Mutational analysis of a nanobody against a fungal DRBM domain-containing protein

The surface covered by the nanobody consisted of several β-strands and their adjoining loops, with hydrophobic side chains lying among glutamines and a histidine. It belonged to a DRBM domain-containing protein from Agaricomycetes, of which the sequence used may represent one domain. All structures and effects on binding were computed rather than measured, and the predictions may be mistaken.

Target sequence: MDFDARIGTYTFKPWSPLWGYLPQINEWGRGQVQWHVARVGGPDHVPQFQAVPIWYGQPLVQYTCWGYTKKAAKESAARAMALSGHC

Starting nanobody: QVQLQESGGGLVQTGGSLRLSCKASGRPSDIEIAAWSRQAPGKQREFVASIFVGTGGTYYSGSVKGRFTVSRDNAKETVYLQMNDLKPEDSAVYYCAAFVRVRVGGERRFIDYWGRGTQVTVSS

Folding the sequences together gives this model.
């Protein structure tokens, strides 16, 4: 099933330092969301990471995000999914 | 800047095997993700398999996992789809796609390129 064809029904809690979008996307996905995370640039002391959500095996390239840590990149991509209206 | 050409399609009996190739030209070194999708008549295009060039990571739809294998060669110009234990429901036009990361005004995004497709027909 195409992710972007879904009409989302999940209610996300507002972001907080203790409760971000990444744990909520993982909860919504029930084990069907994986993350492809890799360093894609930057010097060793300021690396740049890319996170691509993998949903039922399909890379959701349209929700790819970047950050200075693996966690930050994943959190940004999870936010993009959560705000898409398709969860 | 990327051109994709699929080949290797054809007619095969149920239980048979085929190997599809996707040759990239133009700027093939810019490809970060390659993927296979397929479309049967009257159906929406569906994801089949993907490979991440930098890590070698592969991912599959549930319908093909265990039967199909995506890979790429050492030259990084050709991506393959090995299809084993083929079934009539695998009959479709198979498309190769490539995703290239670009920076536009400091903003990062992917641009997708698609081939014209190759027909796979699995007979009973």
């Amino acid at each position: 099933m195409d992710f972007d064809a879904r009409i989302g029904t999940y209610t996300f809690k507002p972001w907080s330092p203790l409760w971000g979008y990444l744990p909520q996307i993982n909860e919504w996905g029930r084990g069907q969301v994986q993350w492809h995370v890799a360093r894609v640039g930057g010097p060793d002391h300021v690396p740049q990471f890319q996170a691509v959500p993998i949903w039922y095996g399909q890379p959701l390239v349209q929700y790819t995000c970047w950050g200075y840590t693996k966690k930050a990149a994943k959190e940004s991509a999870a936010r993009a999914m959560a705000l898409s209206g398709h969860c | 800047q990327v051109q994709l050409q699929e080949s290797g399609g054809g007619l095969v009996q149920t239980g048979g095997s085929l190997r599809l190739s996707c040759k990239a030209s133009g700027r093939p070194s810019d490809i970060e993700i390659a993927a296979w999708s397929r479309q049967a008549p009257g159906k929406q295009r569906e994801f089949v398999a993907s490979i991440f060039v930098g890590t070698g990571g592969t991912y599959y739809s549930g319908s093909v996992k265990g039967r199909f294998t995506v890979s790429r060669d050492n030259a990084k110009e050709t991506v393959y789809l090995q299809m084993n234990d083929l079934k009539p429901e695998d009959s479709a036009v198979y498309y190769c796609a490539a995703f290239v990361r670009v920076r536009v005004g400091g903003e990062r995004r992917f641009i997708d390129y698609w081939g014209r497709g190759t027909q796979v027909t699995v007979s009973s």

Residues were numbered sequentially along each chain, not by an antibody convention. Every mutation was made in the binder, and each mutant was built from and compared with the current lead, initially the starting nanobody.

(1) The first mutant carried lysine in place of Arg109 and leucine in place of Phe110, both in CDR3. Arg109 had only grazed target Trp66, whereas Phe110 had packed against target Gln50, Val61 and Thr64. The pair was expected to improve binding and was carried forward. Lys109 remained peripheral, Leu110 kept the contacts with target Val61 and Thr64, and binder Ile33 now also reached that valine. The smaller leucine may have let the loops settle more closely, although its effect was not isolated.

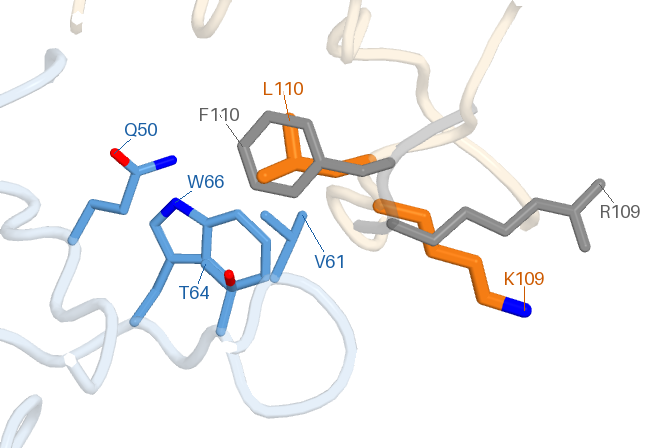
Leucine in place of Phe110 and lysine in place of Arg109 near target Gln50, Val61, Thr64 and Trp66, with old side chains gray, new ones orange and target residues blue. The close-ups each come from a single predicted structure, whose polar contacts are dashed; a bond that most other predictions lack is treated as absent in the text.

(2) In CDR2, asparagine was put in place of Thr55 and tryptophan in place of Tyr59. Both original residues had packed on and hydrogen-bonded to target His36, and Tyr59 also lay against target Ile54. The predicted outcome, with the current lead as the point of comparison, was a large loss. The binder shifted, leaving Asn55 only brushing the histidine and its neighbours, while Trp59 packed on target Gln34 and Ile54. Losing both hydrogen bonds together with the packing on the histidine was a plausible cause.

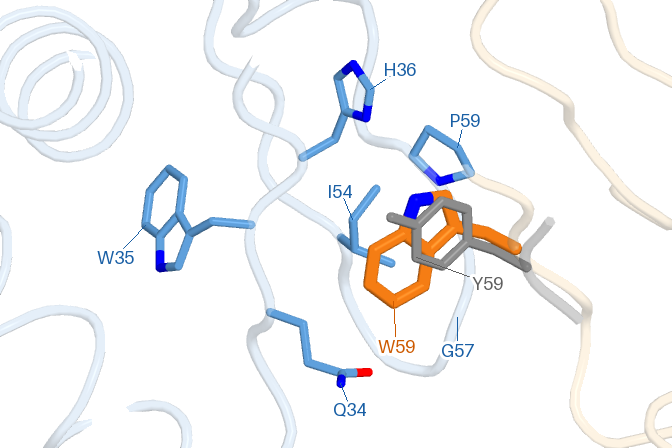
Tryptophan in place of Tyr59, with target Gln34, His36, Ile54 and Pro59.

(3) This mutant had alanine in place of Gly57 in CDR2 and serine in place of Asp112 in CDR3, where neither residue had made steady contact with the target. As modelled, it may well bind more tightly than the current lead, which it replaced. Ala57 barely reached target His36, Ser112 made no steady contact, and binder Tyr59 lost its hydrogen bond to the histidine. The contacts did not explain the gain.

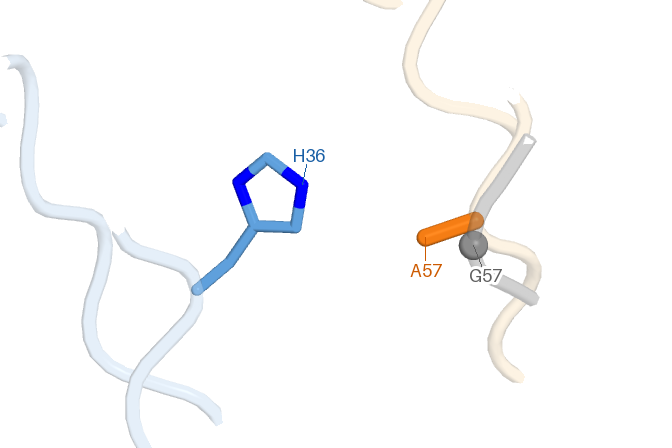
Alanine in place of Gly57, beside target His36.

(4) Aspartate in place of Glu32, a CDR1 residue hydrogen-bonded to target Gln50, was combined with tyrosine in place of Thr55, the partner of target His36. These mutations were expected to weaken binding greatly. Asp32 preserved its hydrogen bond, but Tyr55 left the histidine for target Ala38, and binder Arg101 lost its packing on target Trp66. Binder Tyr59 regained its bond to the histidine, apparently without compensating. The ring was probably too large for the threonine's site.

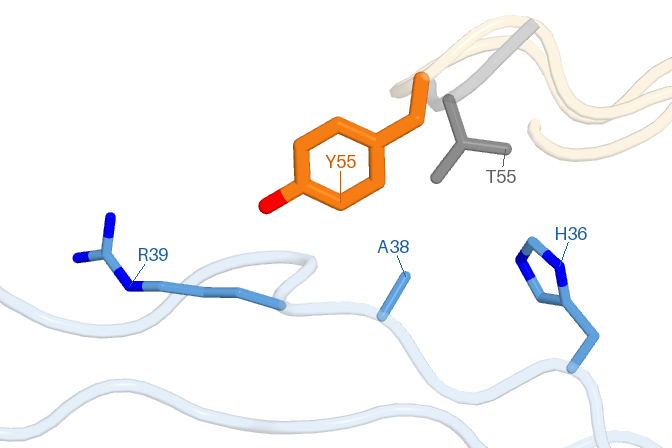
Tyrosine in place of Thr55, with target His36, Ala38 and Arg39.

(5) Leucine was introduced in place of Tyr59, which had packed on target His36, Ile54 and Pro59, and glycine in place of Arg101, which had rested on target Trp66 from CDR3. Against the current lead, the computed result was a severe loss. No reliable binding orientation emerged, so new contacts could not be assigned. Removing a broad ring and a long side chain may have undermined two parts of the interface at once.

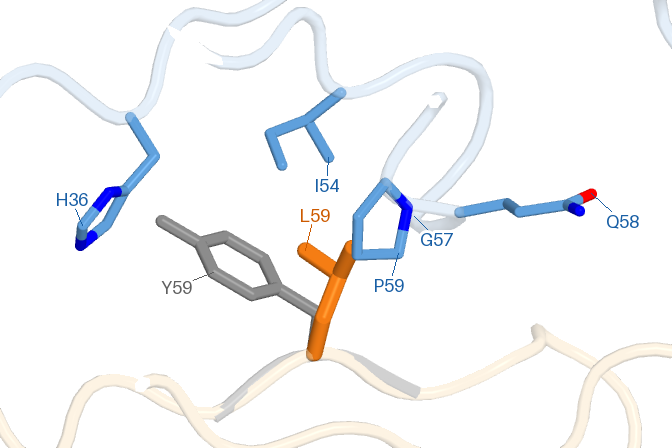
Leucine in place of Tyr59, overlaid on the earlier design's pose near target His36, Ile54 and Pro59.

(6) The mutations here were phenylalanine in place of Ile33 in CDR1 and isoleucine in place of Ser50 in CDR2. The original residues had touched target Val61 and Pro59, respectively. By prediction, this mutant may well bind far less tightly than the current lead. Phe33 spread across target Gln50, Val52, Val61 and Thr64, and Ile50 stayed on the proline. However, binder Leu110 lost the valine at target position 61, while binder Thr55 lost its hydrogen bond to target His36 and binder Tyr59 traded packing on that histidine for a hydrogen bond. The added bulk seemed to displace existing contacts.

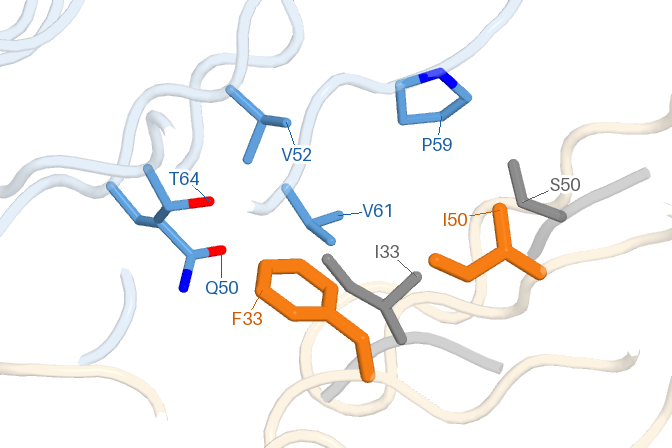
Phenylalanine in place of Ile33 and isoleucine in place of Ser50, with target Gln50, Val52, Pro59, Val61 and Thr64.

(7) Methionine in place of Ile33, which had packed on target Val61, accompanied isoleucine in place of Arg108, a CDR3 residue lying on target Trp66. The combination was expected to weaken binding. Met33 added a contact with target Pro59, and Ile108 stayed on the tryptophan, although binder Arg101 left it. The hydrogen bond to target His36 again passed from binder Thr55 to Tyr59. These indirect losses may have outweighed the extra packing.

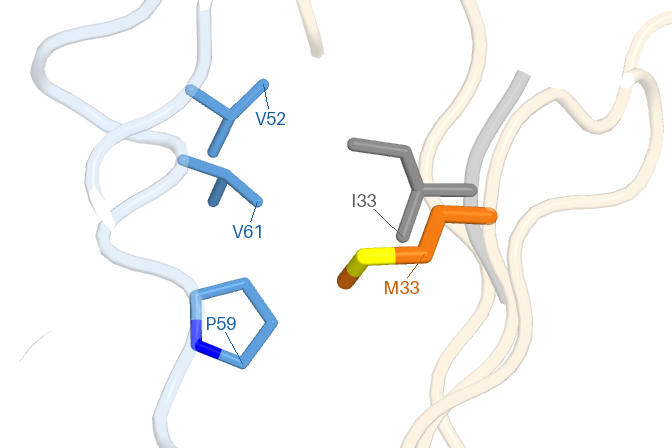
Methionine in place of Ile33, near target Val52, Pro59 and Val61.

(8) Serine was placed at the position of Glu32, the hydrogen-bond partner of target Gln50, and isoleucine at that of Phe99, which had packed on target Val61 from CDR3. The predicted outcome relative to the current lead was a heavy loss. The mutant could not be positioned on the target with confidence. A branched aliphatic side chain may have been a poor substitute for the flat ring, but the serine's part could not be separated.

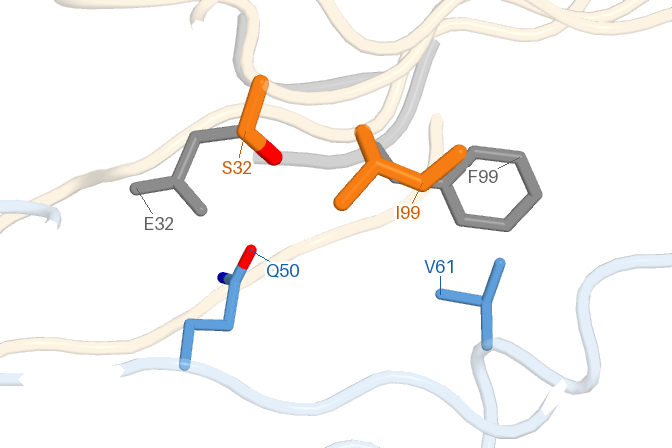
Isoleucine in place of Phe99 and serine in place of Glu32, superimposed on the earlier design's pose beside target Gln50 and Val61.

(9) The same positions, facing target Gln50 and Val61, received alanine in place of Glu32 and tyrosine in place of Phe99. According to the model, this mutant may well bind more tightly, and it became the current lead. Tyr99 kept the packing on the valine, while Ala32 scarcely touched the glutamine. Binder Arg101 took over hydrogen bonding to that glutamine and also packed on target Val40. Removing the glutamate may have freed the arginine to engage the target. The glutamate's own bond was thus dispensable here, which made loss of the ring the likelier problem in mutant 8.

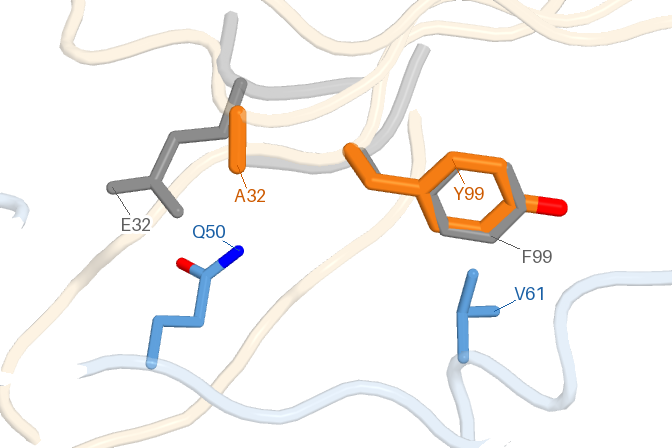
Tyrosine in place of Phe99 and alanine in place of Glu32, with target Gln50 and Val61.

(10) Leucine in place of Ile33, which had lain on target Val61, was paired with glutamate in place of Gly54, a CDR2 residue without steady target contact. The pair was expected to improve binding and was retained. Leu33 bridged target Pro59 and Val61, and Glu54 packed on target Val40, although binder Tyr59 lost the proline. Either mutation could have helped by extending the packing. Since methionine had made the same bridge in mutant 7, that contact alone did not ensure a gain.

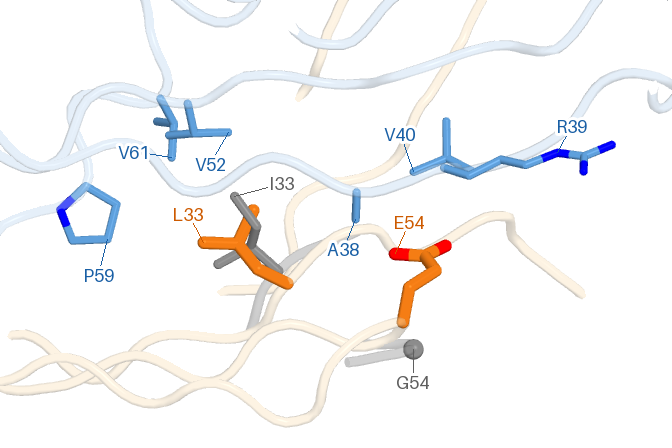
Leucine in place of Ile33 and glutamate in place of Gly54, with target Arg39, Val40, Pro59 and Val61.

(11) This mutant combined leucine in place of Tyr59, then packed on target His36 and Ile54, with phenylalanine in place of Tyr99, on target Val61. Compared with the current lead, the computed outcome was a large loss. No dependable pose was obtained. Because phenylalanine had served at position 99 in earlier leads, suspicion fell mainly on Leu59, which lacked the tyrosine's flat surface.

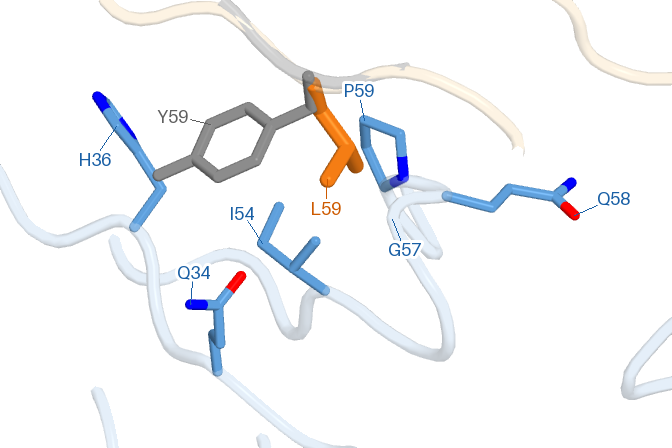
Leucine in place of Tyr59, laid onto the earlier design's pose near target Gln34, His36 and Ile54.

(12) Histidine was introduced in place of Thr55, the partner of target His36, and tyrosine in place of Leu110, which by then packed on target Thr64 and Trp66. In the prediction, this mutant may well bind much more weakly than the current lead. The pose changed, and His55 made no steady contact. Tyr110 moved to target Ile54 and Pro59, hydrogen-bonding through its own backbone to target His36 and also to the backbone of target Gly57. Binder Glu54 and Arg101 both left target Val40, and the arginine lost its bond to target Gln50. The new contacts apparently did not repay the rearrangement.

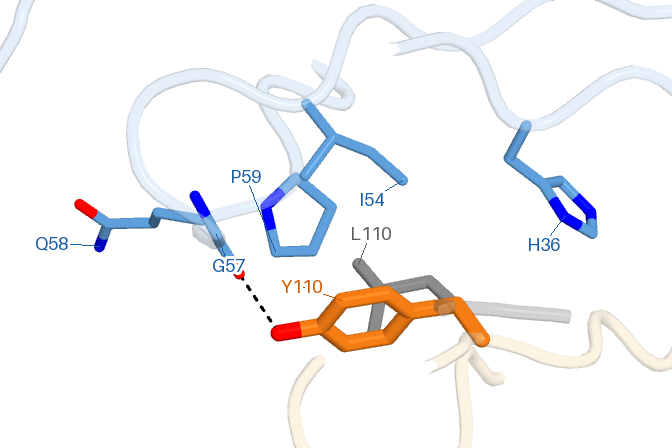
Tyrosine in place of Leu110, with the old binder laid onto the new pose beside target His36, Ile54, Gly57 and Pro59.

(13) Methionine was used in place of both Tyr59, which had packed on target His36 and Ile54, and Lys109, which had only skimmed target Trp66. The mutations were expected to weaken binding sharply. The model gave no trustworthy arrangement of the complex. As the lysine had made so little contact, replacing a rigid ring with a flexible chain was the more probable cause.

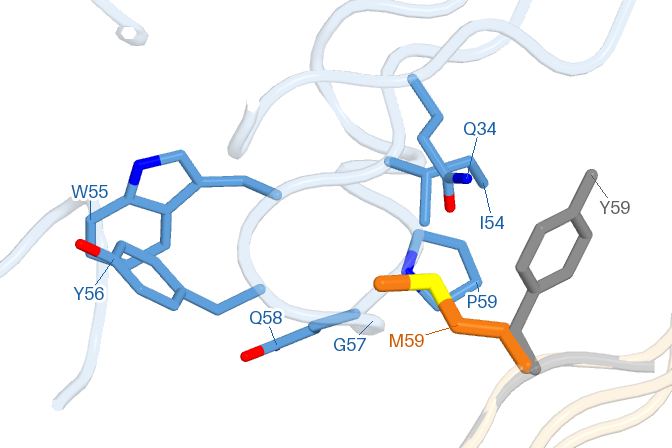
Methionine in place of Tyr59, overlaid on the earlier design's pose near target Gln34, Ile54 and Pro59.

(14) Valine in place of Thr55, which had bonded to target His36, was tested with proline in place of Arg101, which had spanned target Val40, Gln50 and Trp66. The predicted outcome against the current lead was a major loss. Val55, similar to threonine in shape but lacking its hydroxyl, barely met the histidine, and Pro101 had no steady contact. Binder Leu33 and Glu54 also lost their packing. Proline could not supply the arginine's reach and may have distorted CDR3.

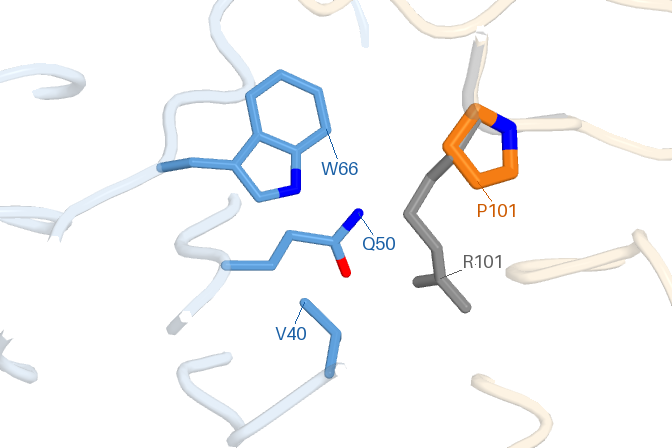
Proline in place of Arg101, with target Val40, Gln50 and Trp66.

(15) This mutant had phenylalanine in place of Tyr59, on target His36 and Ile54, and glutamate in place of Lys109, at the edge of target Trp66. As computed, it may well bind far less tightly than the current lead. Its placement on the target was uncertain. A ring at position 59 was therefore not enough in this pairing. The missing hydroxyl or the reversed charge might have been responsible, though the current lead showed no hydrogen bond from Tyr59 to the target.

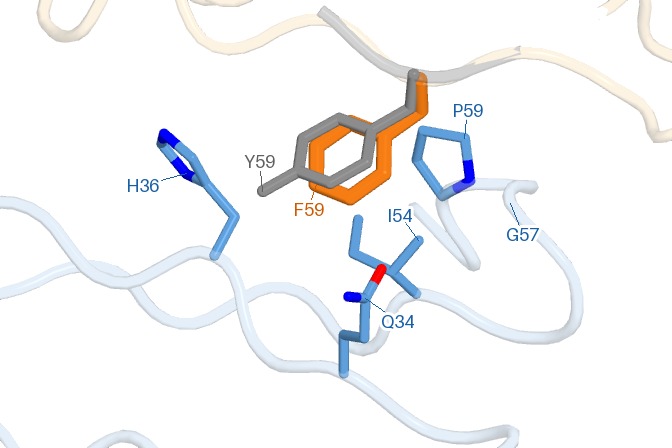
Phenylalanine in place of Tyr59, superimposed on the earlier design's pose near target Gln34, His36 and Ile54.

(16) Isoleucine in place of Leu33, which had bridged target Pro59 and Val61, was combined with valine in place of Thr55, the partner of target His36. The pair was expected to weaken binding greatly. Ile33 kept only the valine contact, binder Ser50 lost the proline, and Val55 merely grazed target His36 and Ala38. Since isoleucine had been tolerated in earlier leads, loss of the threonine hydroxyl was the likelier cause.

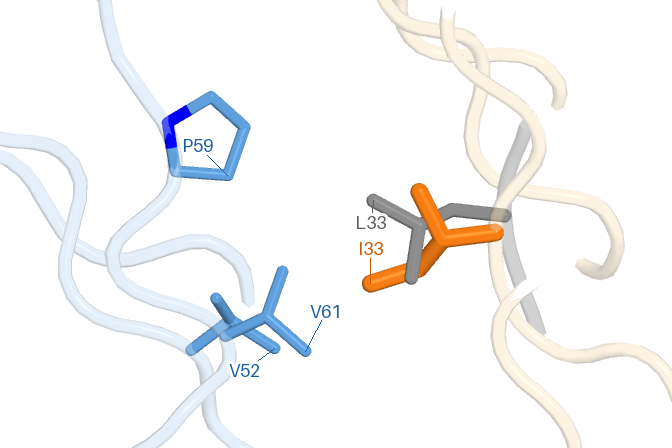
Isoleucine in place of Leu33, near target Val52, Pro59 and Val61.

The best design overall was mutant 10, which accumulated the mutations of mutants 1, 3, 9 and 10. It was predicted to bind far better than the starting nanobody, with a confidently modelled interface.

Final nanobody: QVQLQESGGGLVQTGGSLRLSCKASGRPSDIALAAWSRQAPGKQREFVASIFVETGATYYSGSVKGRFTVSRDNAKETVYLQMNDLKPEDSAVYYCAAYVRVRVGGERKLISYWGRGTQVTVSS

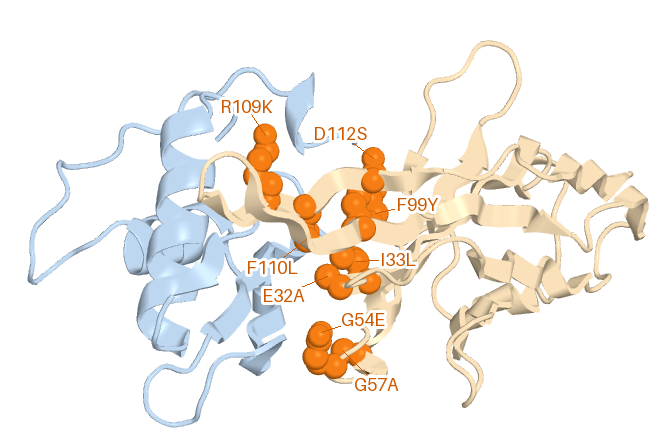
The final complex, with the target pale blue, the binder pale orange and side chains that differ from the start shown as orange spheres.

Taken together, the predictions favored a small hydroxyl-bearing threonine at binder position 55, bonded to target His36, and tyrosine at position 59, against target His36 and Ile54. Every mutant altering either fared much worse, although each carried a second mutation. The hydrophobic patch around target Val52, Pro59 and Val61 was best covered by binder Leu33, a small Ser50 and the aromatic Phe47, Phe52 and Tyr99, with Leu110 alongside on target Thr64 and Trp66. Long side chains suited the remaining strand surface: binder Glu54 and Arg101 packed on target Val40, while Arg101 and Arg108 lay on target Trp66 and hydrogen-bonded to target Gln50 and Gln48, respectively. The predictions argued against added bulk at binder positions 33, 50 and 55, loss of the ring at 99, shortening of either arginine, and new contacts gained at the expense of the bond between binder Thr55 and target His36.